# Fitting a nanobody to a bacterial deaminase-reductase domain

A protein surface that mixes charged side chains, hydrophobic patches and exposed backbone poses an awkward chemical problem. A binder has to fit its shape while compensating the polar groups it buries for the water they lose. Here that surface belongs to a bifunctional deaminase-reductase C-terminal domain-containing protein from Actinomycetes, and the binder is a nanobody. All the structures and binding changes below are computed predictions, not laboratory observations.

Target sequence: MLAQLGQSIDGFIASRTGDAEYVTGDADREHLHRLRALVDAVVVGAATVAADDARLTVRAVPGDNPVRVVLDPRGVLPQDTATLTDGAAATLWVVGPEVEVPDGLADHVEVVRWEDDGPMAPHQVLDLLAARGLTRVLVEGGGRLVSAFVEAGAVDRLFLTTAPVLIGDGVPGLRVGGTDRLADALRPAARRWVLGEDVVTEFVLRDGAPEGGATGRGVTSRPPLRSVGHVPAEDEQVHVVDPDPQGA

Starting nanobody: QVQLQESGGGLVQAGGSLRLSCTTSGFTVKVMNNSWFRQAPGEEREFVGAIRAGGGRTDYADSVKGRFTISRDNAKNTFYLQMNSLKTEDTAVYYCAAGWAKEVRYPSAYLYWGQGTQVTVSS

A model of the two together, with the target as the first chain:
């Protein structure tokens, strides 16, 4: 299970007005498309798709398109978005129990109605996808959705790209649970490299197969993250209404 | 429940043509990747071809490229294998399959399978 988020160095994905164009550069977009090419499904919040009409396809590199999974508990996805109209890849449109779904949806769209009264918990979303054989999953955003999946202990690897831009205030990027002391902060094994003017950090948040036992020690031997196990309660609920300005 | 059923198998002379159909229920054919596999006696099940969900990009085994064509009819919830220029080596039980995983050439990409239909190509 992979997550990716591009943000400013000061921790935002968009300005106060929701302007999210060109936070990270072309090399990060190619990296994102490589991640999309590696997975069966890409998960995104409906507000992110609504804000920038993200196609969620593989275009900047060679590769096949993943299934597009749009989480829309409140039914806010406009009907004219590319994910609902373009036919380029299958779309799973996941809606809350009371959302009205229009007639005449394009043939590539499947509506999946969430049966639970509660929020769409990250592990329950992954279970829904695994039941469909979609076991390799990328969560693209935005910041709240990525943060919710990380906090739930659902992410094996996080790719966080930081751009040399100062937004100052706006739509938050990655926000994981805080600690009272830095000694209790998460310090996952990490690898970093340059993507044009940006820097990507790959965090190892959960060990997969521990093939690197005695010979693979070092940063991969760090303790795993604590599981949070759920989407927060209503007063802590993470809405899947974040823009993803770099997904196009 | 998702169900798949093949039809259109039979006996055909070498050089001839045959069209297989896979009728589906429980999903719209454009939502999943749809594929054909075949198995000759004493051999492992082999990939024949696939049509991907959404845009309908196709992929074929080298042994059938240019001779076989996959298509679908969303209104009938059916996808097809048009087999032309048939050879005796094409004799097999043909299976249709459906699933979402992108490695369409592998049986593990598919959750749902038909029962199979026999194709026999005589010399």
């Amino acid at each position: 299970m992979l997550a990716q988020l591009g943000q400013s160095i000061d921790g935002f994905i968009a300005s106060r007005t929701g302007d999210a164009e060109y936070v990270t550069g072309d090399a990060d977009r190619e990296h994102l498309h490589r991640l999309r090419a590696l997975v069966d499904a890409v998960v995104v919040g409906a507000a992110t798709v609504a804000a920038d009409d993200a196609r969620l396809t593989v275009r900047a590199v060679p590769g096949d398109n993943p299934v597009r999974v749009v989480l829309d508990p409140r039914g806010v996805l406009p009907q004219d978005t590319a994910t609902l109209t373009d036919g380029a890849a299958a779309t799973l449109w996941v809606v809350g129990p009371e959302v009205e779904v229009p007639d005449g949806l394009a043939d590539h769209v499947e509506v999946v109605r969430w049966e639970d009264d509660g929020p769409m918990a990250p592990h329950q979303v992954l279970d829904l996808l695994a039941a469909r054989g979609l076991t390799r999953v990328l969560v693209e955003g935005g910041g709240r959705l990525v943060s919710a999946f990380v906090e739930a202990g659902a992410v094996d690897r996080l790719f966080l790209t930081t751009a040399p831009v100062l937004i100052g205030d706006g739509v938050p990027g990655l926000r994981v649970g805080g600690t009272d002391r830095l000694a209790d902060a998460l310090r996952p094994a990490a690898r970093r490299w340059v993507l044009g003017e940006d820097v990507v950090t790959e965090f190892v948040l959960r060990d997969g197969a521990p093939e690197g036992g005695a010979t693979g020690r070092g940063v991969t031997s760090r303790p795993p993250l604590r599981s949070v196990g759920h989407v927060p309660a209503e007063d802590e609920q993470v809405h899947v209404v974040d823009p993803d300005p770099q997904g196009a | 429940q998702v169900q798949l059923q093949e039809s259109g198998g039979g006996l055909v002379q070498a050089g001839g043509s045959l069209r297989l159909s896979c009728t589906t229920s429980g999903f719209t054919v454009k939502v999943m990747n749809n594929s054909w596999f075949r198995q000759a006696p004493g051999e492992e099940r082999e990939f024949v071809g696939a049509i991907r969900a959404g845009g309908g990009r196709t992929d074929y085994a080298d042994s059938v490229k240019g001779r076989f064509t996959i298509s679908r009819d969303n209104a009938k919830n059916t996808f097809y294998l048009q087999m032309n220029s048939l050879k005796t080596e094409d004799t097999a039980v043909y299976y249709c399959a459906a699933g979402w995983a992108k490695e369409v050439r592998y049986p593990s990409a598919y959750l749902y399978w038909g029962q199979g239909t026999q194709v026999t190509v005589s010399s």

Residues are numbered sequentially along each chain, not by an antibody scheme. Each variant is made from, and compared with, the best design so far, called the reference.

1. Problem: Hypothetically, would Trp100Arg make the nanobody worse or better at binding? Solution: Worse, by prediction. Neither the starting design nor this variant of its CDR3 loop can be placed reliably on the target, so contacts cannot explain the difference. The starting design remains the reference.

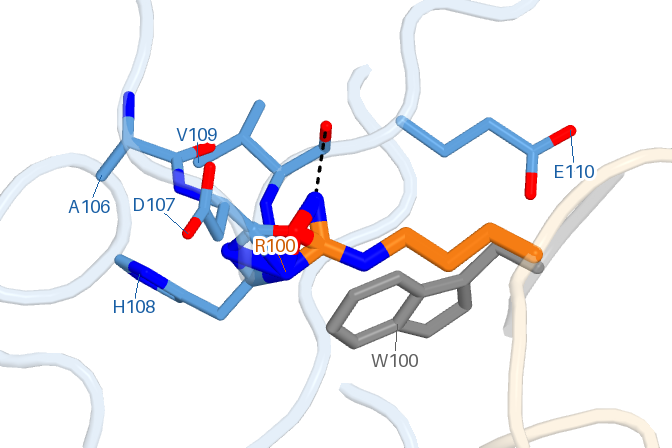
Trp100Arg near target Asp107, His108 and Glu110, with the old binder laid onto the new pose, the old side chain in gray, the new one in orange and target residues in blue. Here and below, any dashes link polar atoms that lie close in one sampled model; the description keeps to bonds found in a majority of the models.

2. Problem: How would Ala101Arg, in CDR3, change the interaction with the target? Solution: It is predicted to strengthen it. The nanobody now adopts a credible pose, in which Arg101 forms a salt bridge with target Asp40. Alanine cannot offer such a pairing, which probably outweighs the cost of placing a positive charge near target Arg136. This variant becomes the reference.

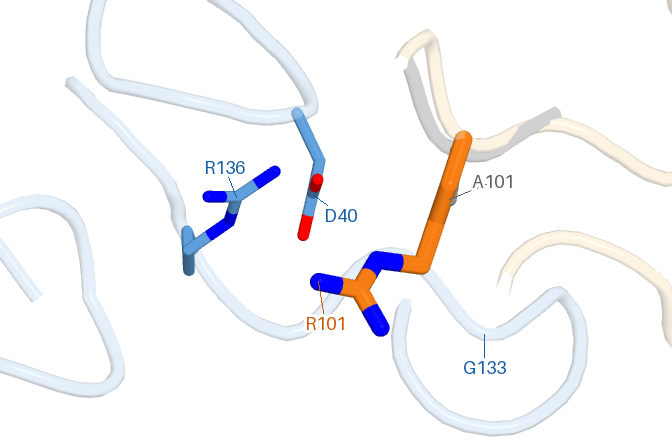
Ala101Arg with target Asp40, Gly133 and Arg136.

3. Problem: True or false: the Trp100Tyr variant binds less tightly than the reference. Solution: False; it is predicted to bind far more tightly. Tryptophan lies against target Val67, Leu92, Glu110, Arg132 and Leu134. Tyrosine gives up Leu92 but still rests on Val67, Arg132 and Leu134, and it hydrogen-bonds to Glu110. Binder Arg101 also settles against target Gly133. A ring tipped with a hydroxyl seems well suited to a hydrophobic patch bordered by a carboxylate. Tyr100 is carried forward.

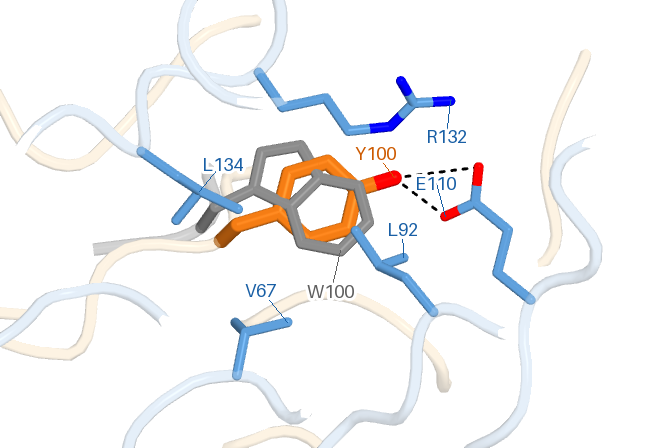
Trp100Tyr among target Val67, Leu92, Glu110, Arg132 and Leu134.

4. Problem: Does Lys30Glu, in CDR1, tend to improve or spoil binding? Solution: It tends to spoil predicted binding. Both side chains lie against target Asp107, but glutamate puts a negative charge where lysine offers a positive one. Repulsion between the carboxylates is the likely cost, and the reference keeps Lys30.

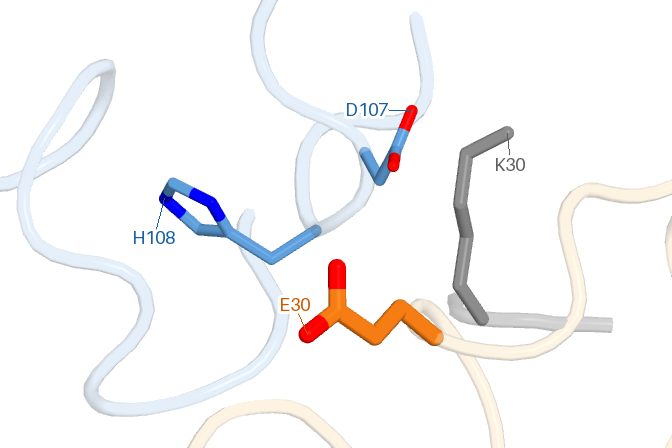
Lys30Glu beside target Asp107 and His108.

5. Problem: If we make Gly54Val, in CDR2, do we lose affinity? Solution: No, predicted affinity stays about the same. Glycine only grazes target Gly87 and His108, whereas valine nestles against Ala88 and Ala89. Meanwhile, binder Gly55 loses its main-chain hydrogen bond with target Gly87. The gain and loss may cancel, and the reference is unchanged.

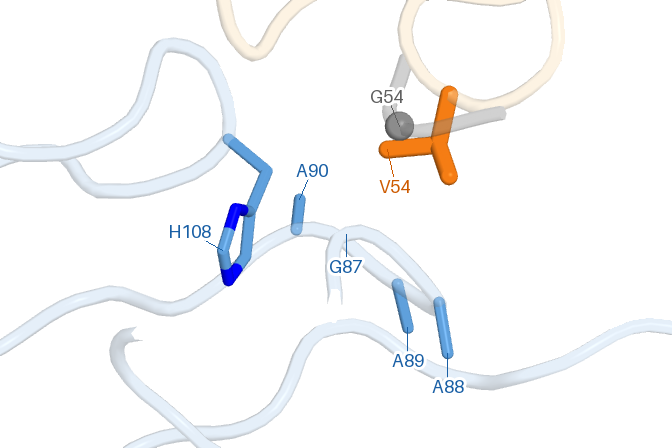
Gly54Val with target Gly87, Ala88, Ala89, Ala90 and His108.

6. Problem: Is the binder improved by Leu111Pro, in CDR3? Solution: It appears not; modelled binding worsens greatly. Leucine leans on Arg132 in a target helix, while proline makes no lasting contact. Losing that packing probably hurts, and proline's constrained backbone may also distort the loop. Leu111 stays.

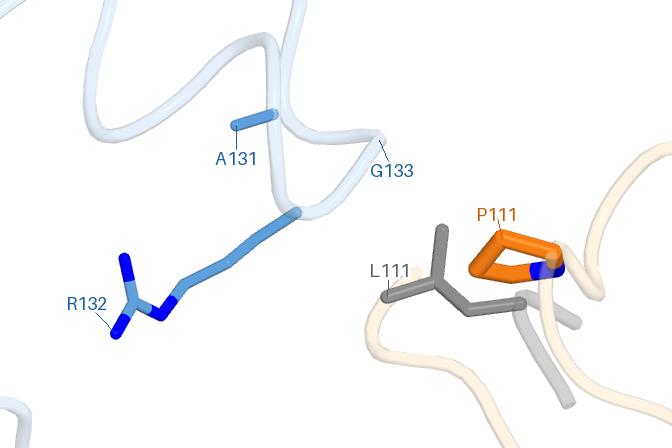
Leu111Pro with target Ala131, Arg132 and Gly133.

7. Problem: Would Arg52Lys, in CDR2, make for a worse binder or a better one? Solution: A worse one, according to the prediction. Both residues form a salt bridge with target Asp64, so the contacts do not explain the drop. Arginine's longer reach and broader charged group may meet the carboxylate more comfortably. Arg52 is retained.

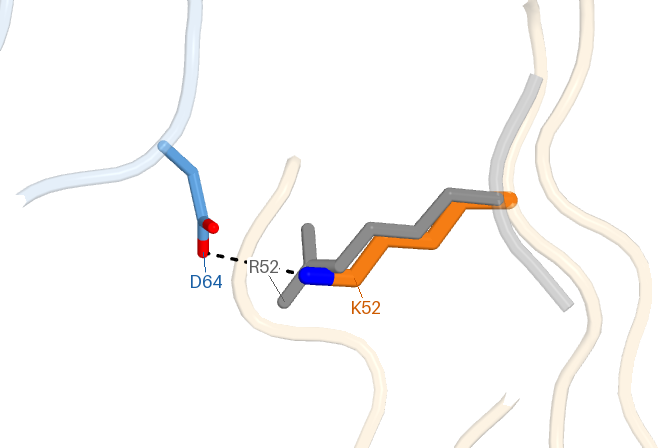
Arg52Lys beside target Asp64.

8. Problem: What would Ala53Leu, in CDR2, do to the interaction? Solution: It is expected to weaken it sharply. Alanine just brushes target Ala90, while leucine presses against Ala89 and Ala90. Added contact alone does not account for a loss, but there may be too little room beside this target loop for a bulky side chain. The reference keeps Ala53.

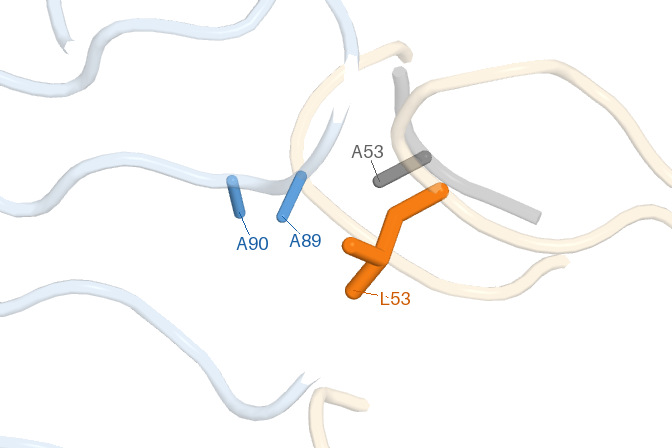
Ala53Leu next to target Ala89 and Ala90.

9. Problem: True or false: the Arg101Glu variant holds the target less tightly than the reference does. Solution: True, and the predicted loss is large. Glutamate still touches target Gly133, but the salt bridge with Asp40 gives way to neighbouring negative charges, the likely source of the damage. Binder Tyr100 also loses contact with target Val67. New packing by binder Arg52 on target Asp64, and by binder Lys102 on target Val39, does not compensate. The reference stands.

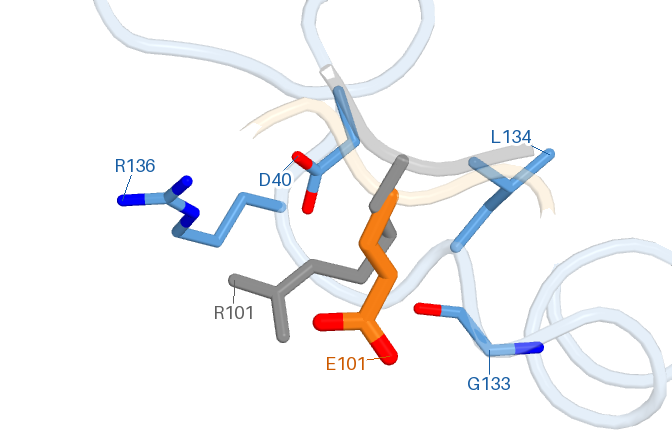
Arg101Glu with target Asp40, Gly133, Leu134 and Arg136.

10. Problem: Is Arg101Asn likely to improve binding or spoil it? Solution: It improves computed binding. Arginine pairs with target Asp40 but sits near the like-charged Arg136. Asparagine instead hydrogen-bonds to Asp40 and to the backbone of Gly133. Elsewhere, binder Glu103 is no longer close to the negative charge of target Asp40, though binder Tyr100 loses its contact with target Val67. A neutral hydrogen-bond donor plausibly suits a spot flanked by both charges. This variant becomes the reference.

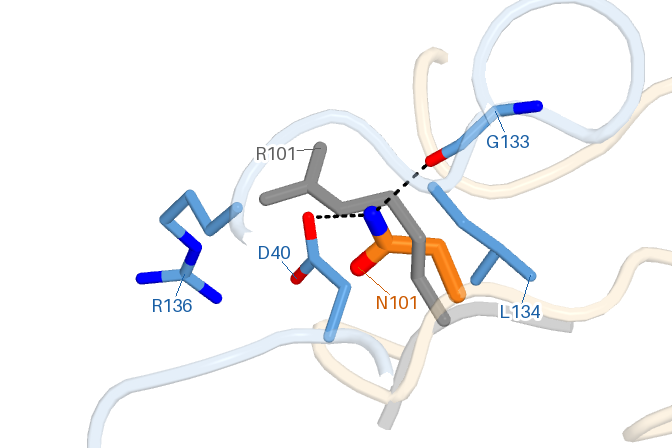
Arg101Asn with target Asp40, Gly133, Leu134 and Arg136.

11. Problem: If we make Lys102His, in CDR3, does affinity fall? Solution: Yes, predicted affinity falls steeply. Lysine hydrogen-bonds to the backbone of target Arg36, Ala37, Val39 and Asp64. Histidine keeps only the Val39 bond, although it lies against Asp40 and Asp64. Lysine's flexible chain probably delivers its ammonium group into a cluster of carbonyl oxygens at a helix end, which a short, rigid ring cannot satisfy. Lys102 stays.

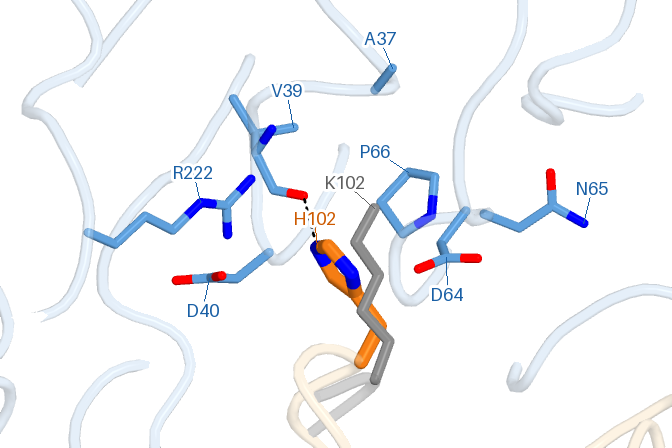
Lys102His with target residues including Ala37, Val39, Asp40 and Asp64.

12. Problem: Does Tyr100Pro improve the binder? Solution: Apparently not; predicted binding is far worse. Tyrosine hydrogen-bonds to target Glu110 and rests on Arg132 and Leu134. The proline variant has no trustworthy pose, so its contacts are unknown. Proline lacks both the aromatic ring and the hydroxyl, and it may reshape CDR3. The mutation is dropped.

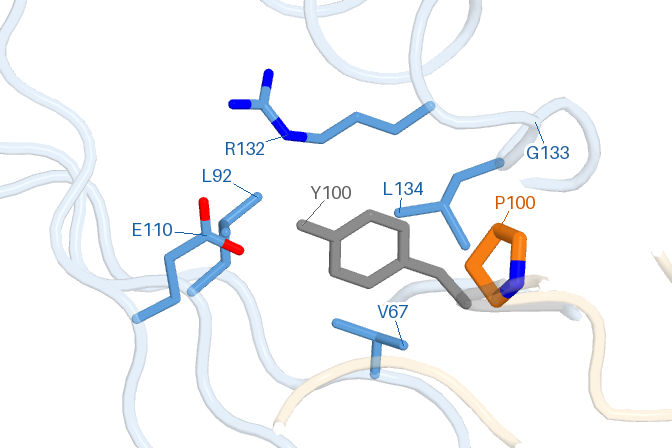
Tyr100Pro with target residues including Glu110, Arg132 and Leu134.

13. Problem: Hypothetically, would Tyr100Leu leave binding worse or better? Solution: Much worse, as modelled. Leucine fits against target Val67, Arg132 and Leu134 but cannot supply the hydrogen bond to Glu110. Asn74, in the binder's framework, also stops packing against target Asp107. Hydrophobic contact alone seems insufficient at position 100, and the reference keeps tyrosine.

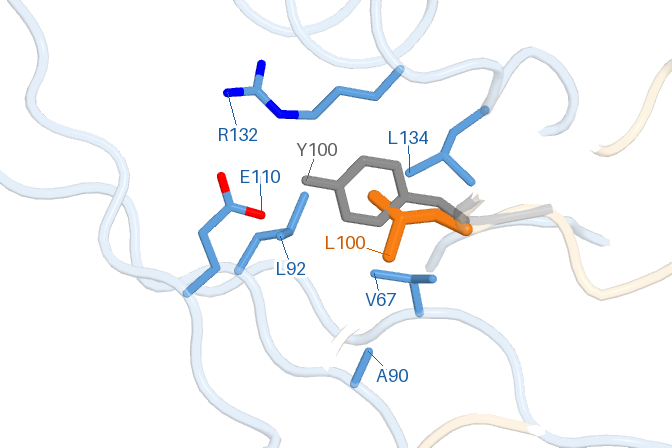
Tyr100Leu with target residues including Val67, Glu110, Arg132 and Leu134.

14. Problem: How would Tyr100Lys alter the interaction? Solution: It would weaken it greatly, by prediction. Lysine could in principle pair with target Glu110, tyrosine's hydrogen-bond partner, but the variant cannot be positioned with confidence, leaving no contacts to compare. A positive charge may be unwelcome beside target Leu134 and Arg132. The reference is unchanged.

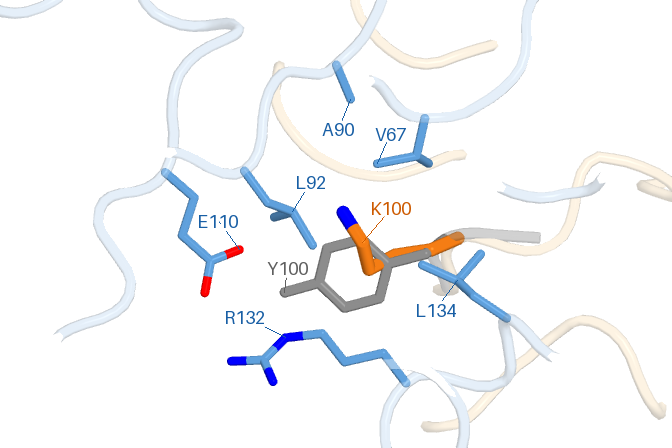
Tyr100Lys, with the variant laid onto the earlier design's pose near target Val67, Glu110, Arg132 and Leu134.

15. Problem: Does Lys30Asp tend to help or harm binding? Solution: It harms predicted binding severely. In the current reference, Lys30 both touches target Asp107 and forms a salt bridge with it, while aspartate finds no stable partner. Binder Val31 also loses its contact with target Val109, and binder Asn74 loses its hydrogen bond and packing with target Asp107. As with glutamate here, charge repulsion is a plausible cause. Lys30 is kept.

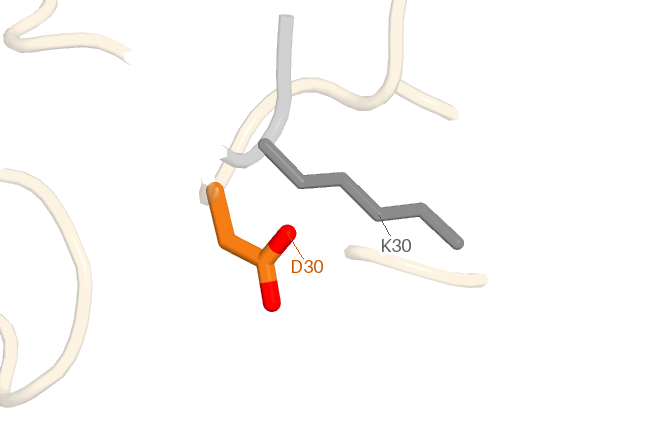
Lys30Asp, with the old binder laid onto the new pose.

The best design overall is variant 10, which differs from the start by Trp100Tyr/Ala101Asn. It is predicted to bind far better than the starting nanobody, and its interface is modelled with confidence.

Final nanobody: QVQLQESGGGLVQAGGSLRLSCTTSGFTVKVMNNSWFRQAPGEEREFVGAIRAGGGRTDYADSVKGRFTISRDNAKNTFYLQMNSLKTEDTAVYYCAAGYNKEVRYPSAYLYWGQGTQVTVSS

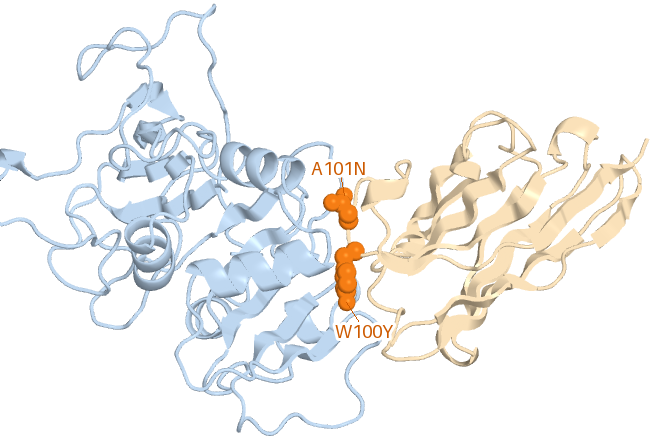
The final complex, with the target in pale blue, the binder in pale orange and the Trp100Tyr/Ala101Asn side chains as orange spheres.

What does this target want from a binder? The predictions favor an interface centered on CDR3. Position 100 does best with tyrosine, which combines packing against target Arg132 and Leu134 with a hydrogen bond to Glu110. Position 101 prefers a neutral donor, asparagine, for target Asp40 and the Gly133 backbone. Lysine is favored at 102 to engage exposed target backbone, and leucine at 111 to lean on target Arg132. Binder Glu103 adds a salt bridge with target Arg136, though no variant tests it directly.

Around that core, the predictions favor positive charges facing the target's aspartates: Lys30 for target Asp107, and arginine over lysine at 52 for target Asp64. Binder Val31, Gly55, Arg57 and Asn74 also make contacts, but their preferences are untested. Position 53 is best kept small, while 54 tolerates valine. The changes to avoid, by these predictions, are acidic residues at 30 or 101, a bulky leucine at 53, histidine at 102, proline at 100 or 111, and leucine or a positive charge at 100.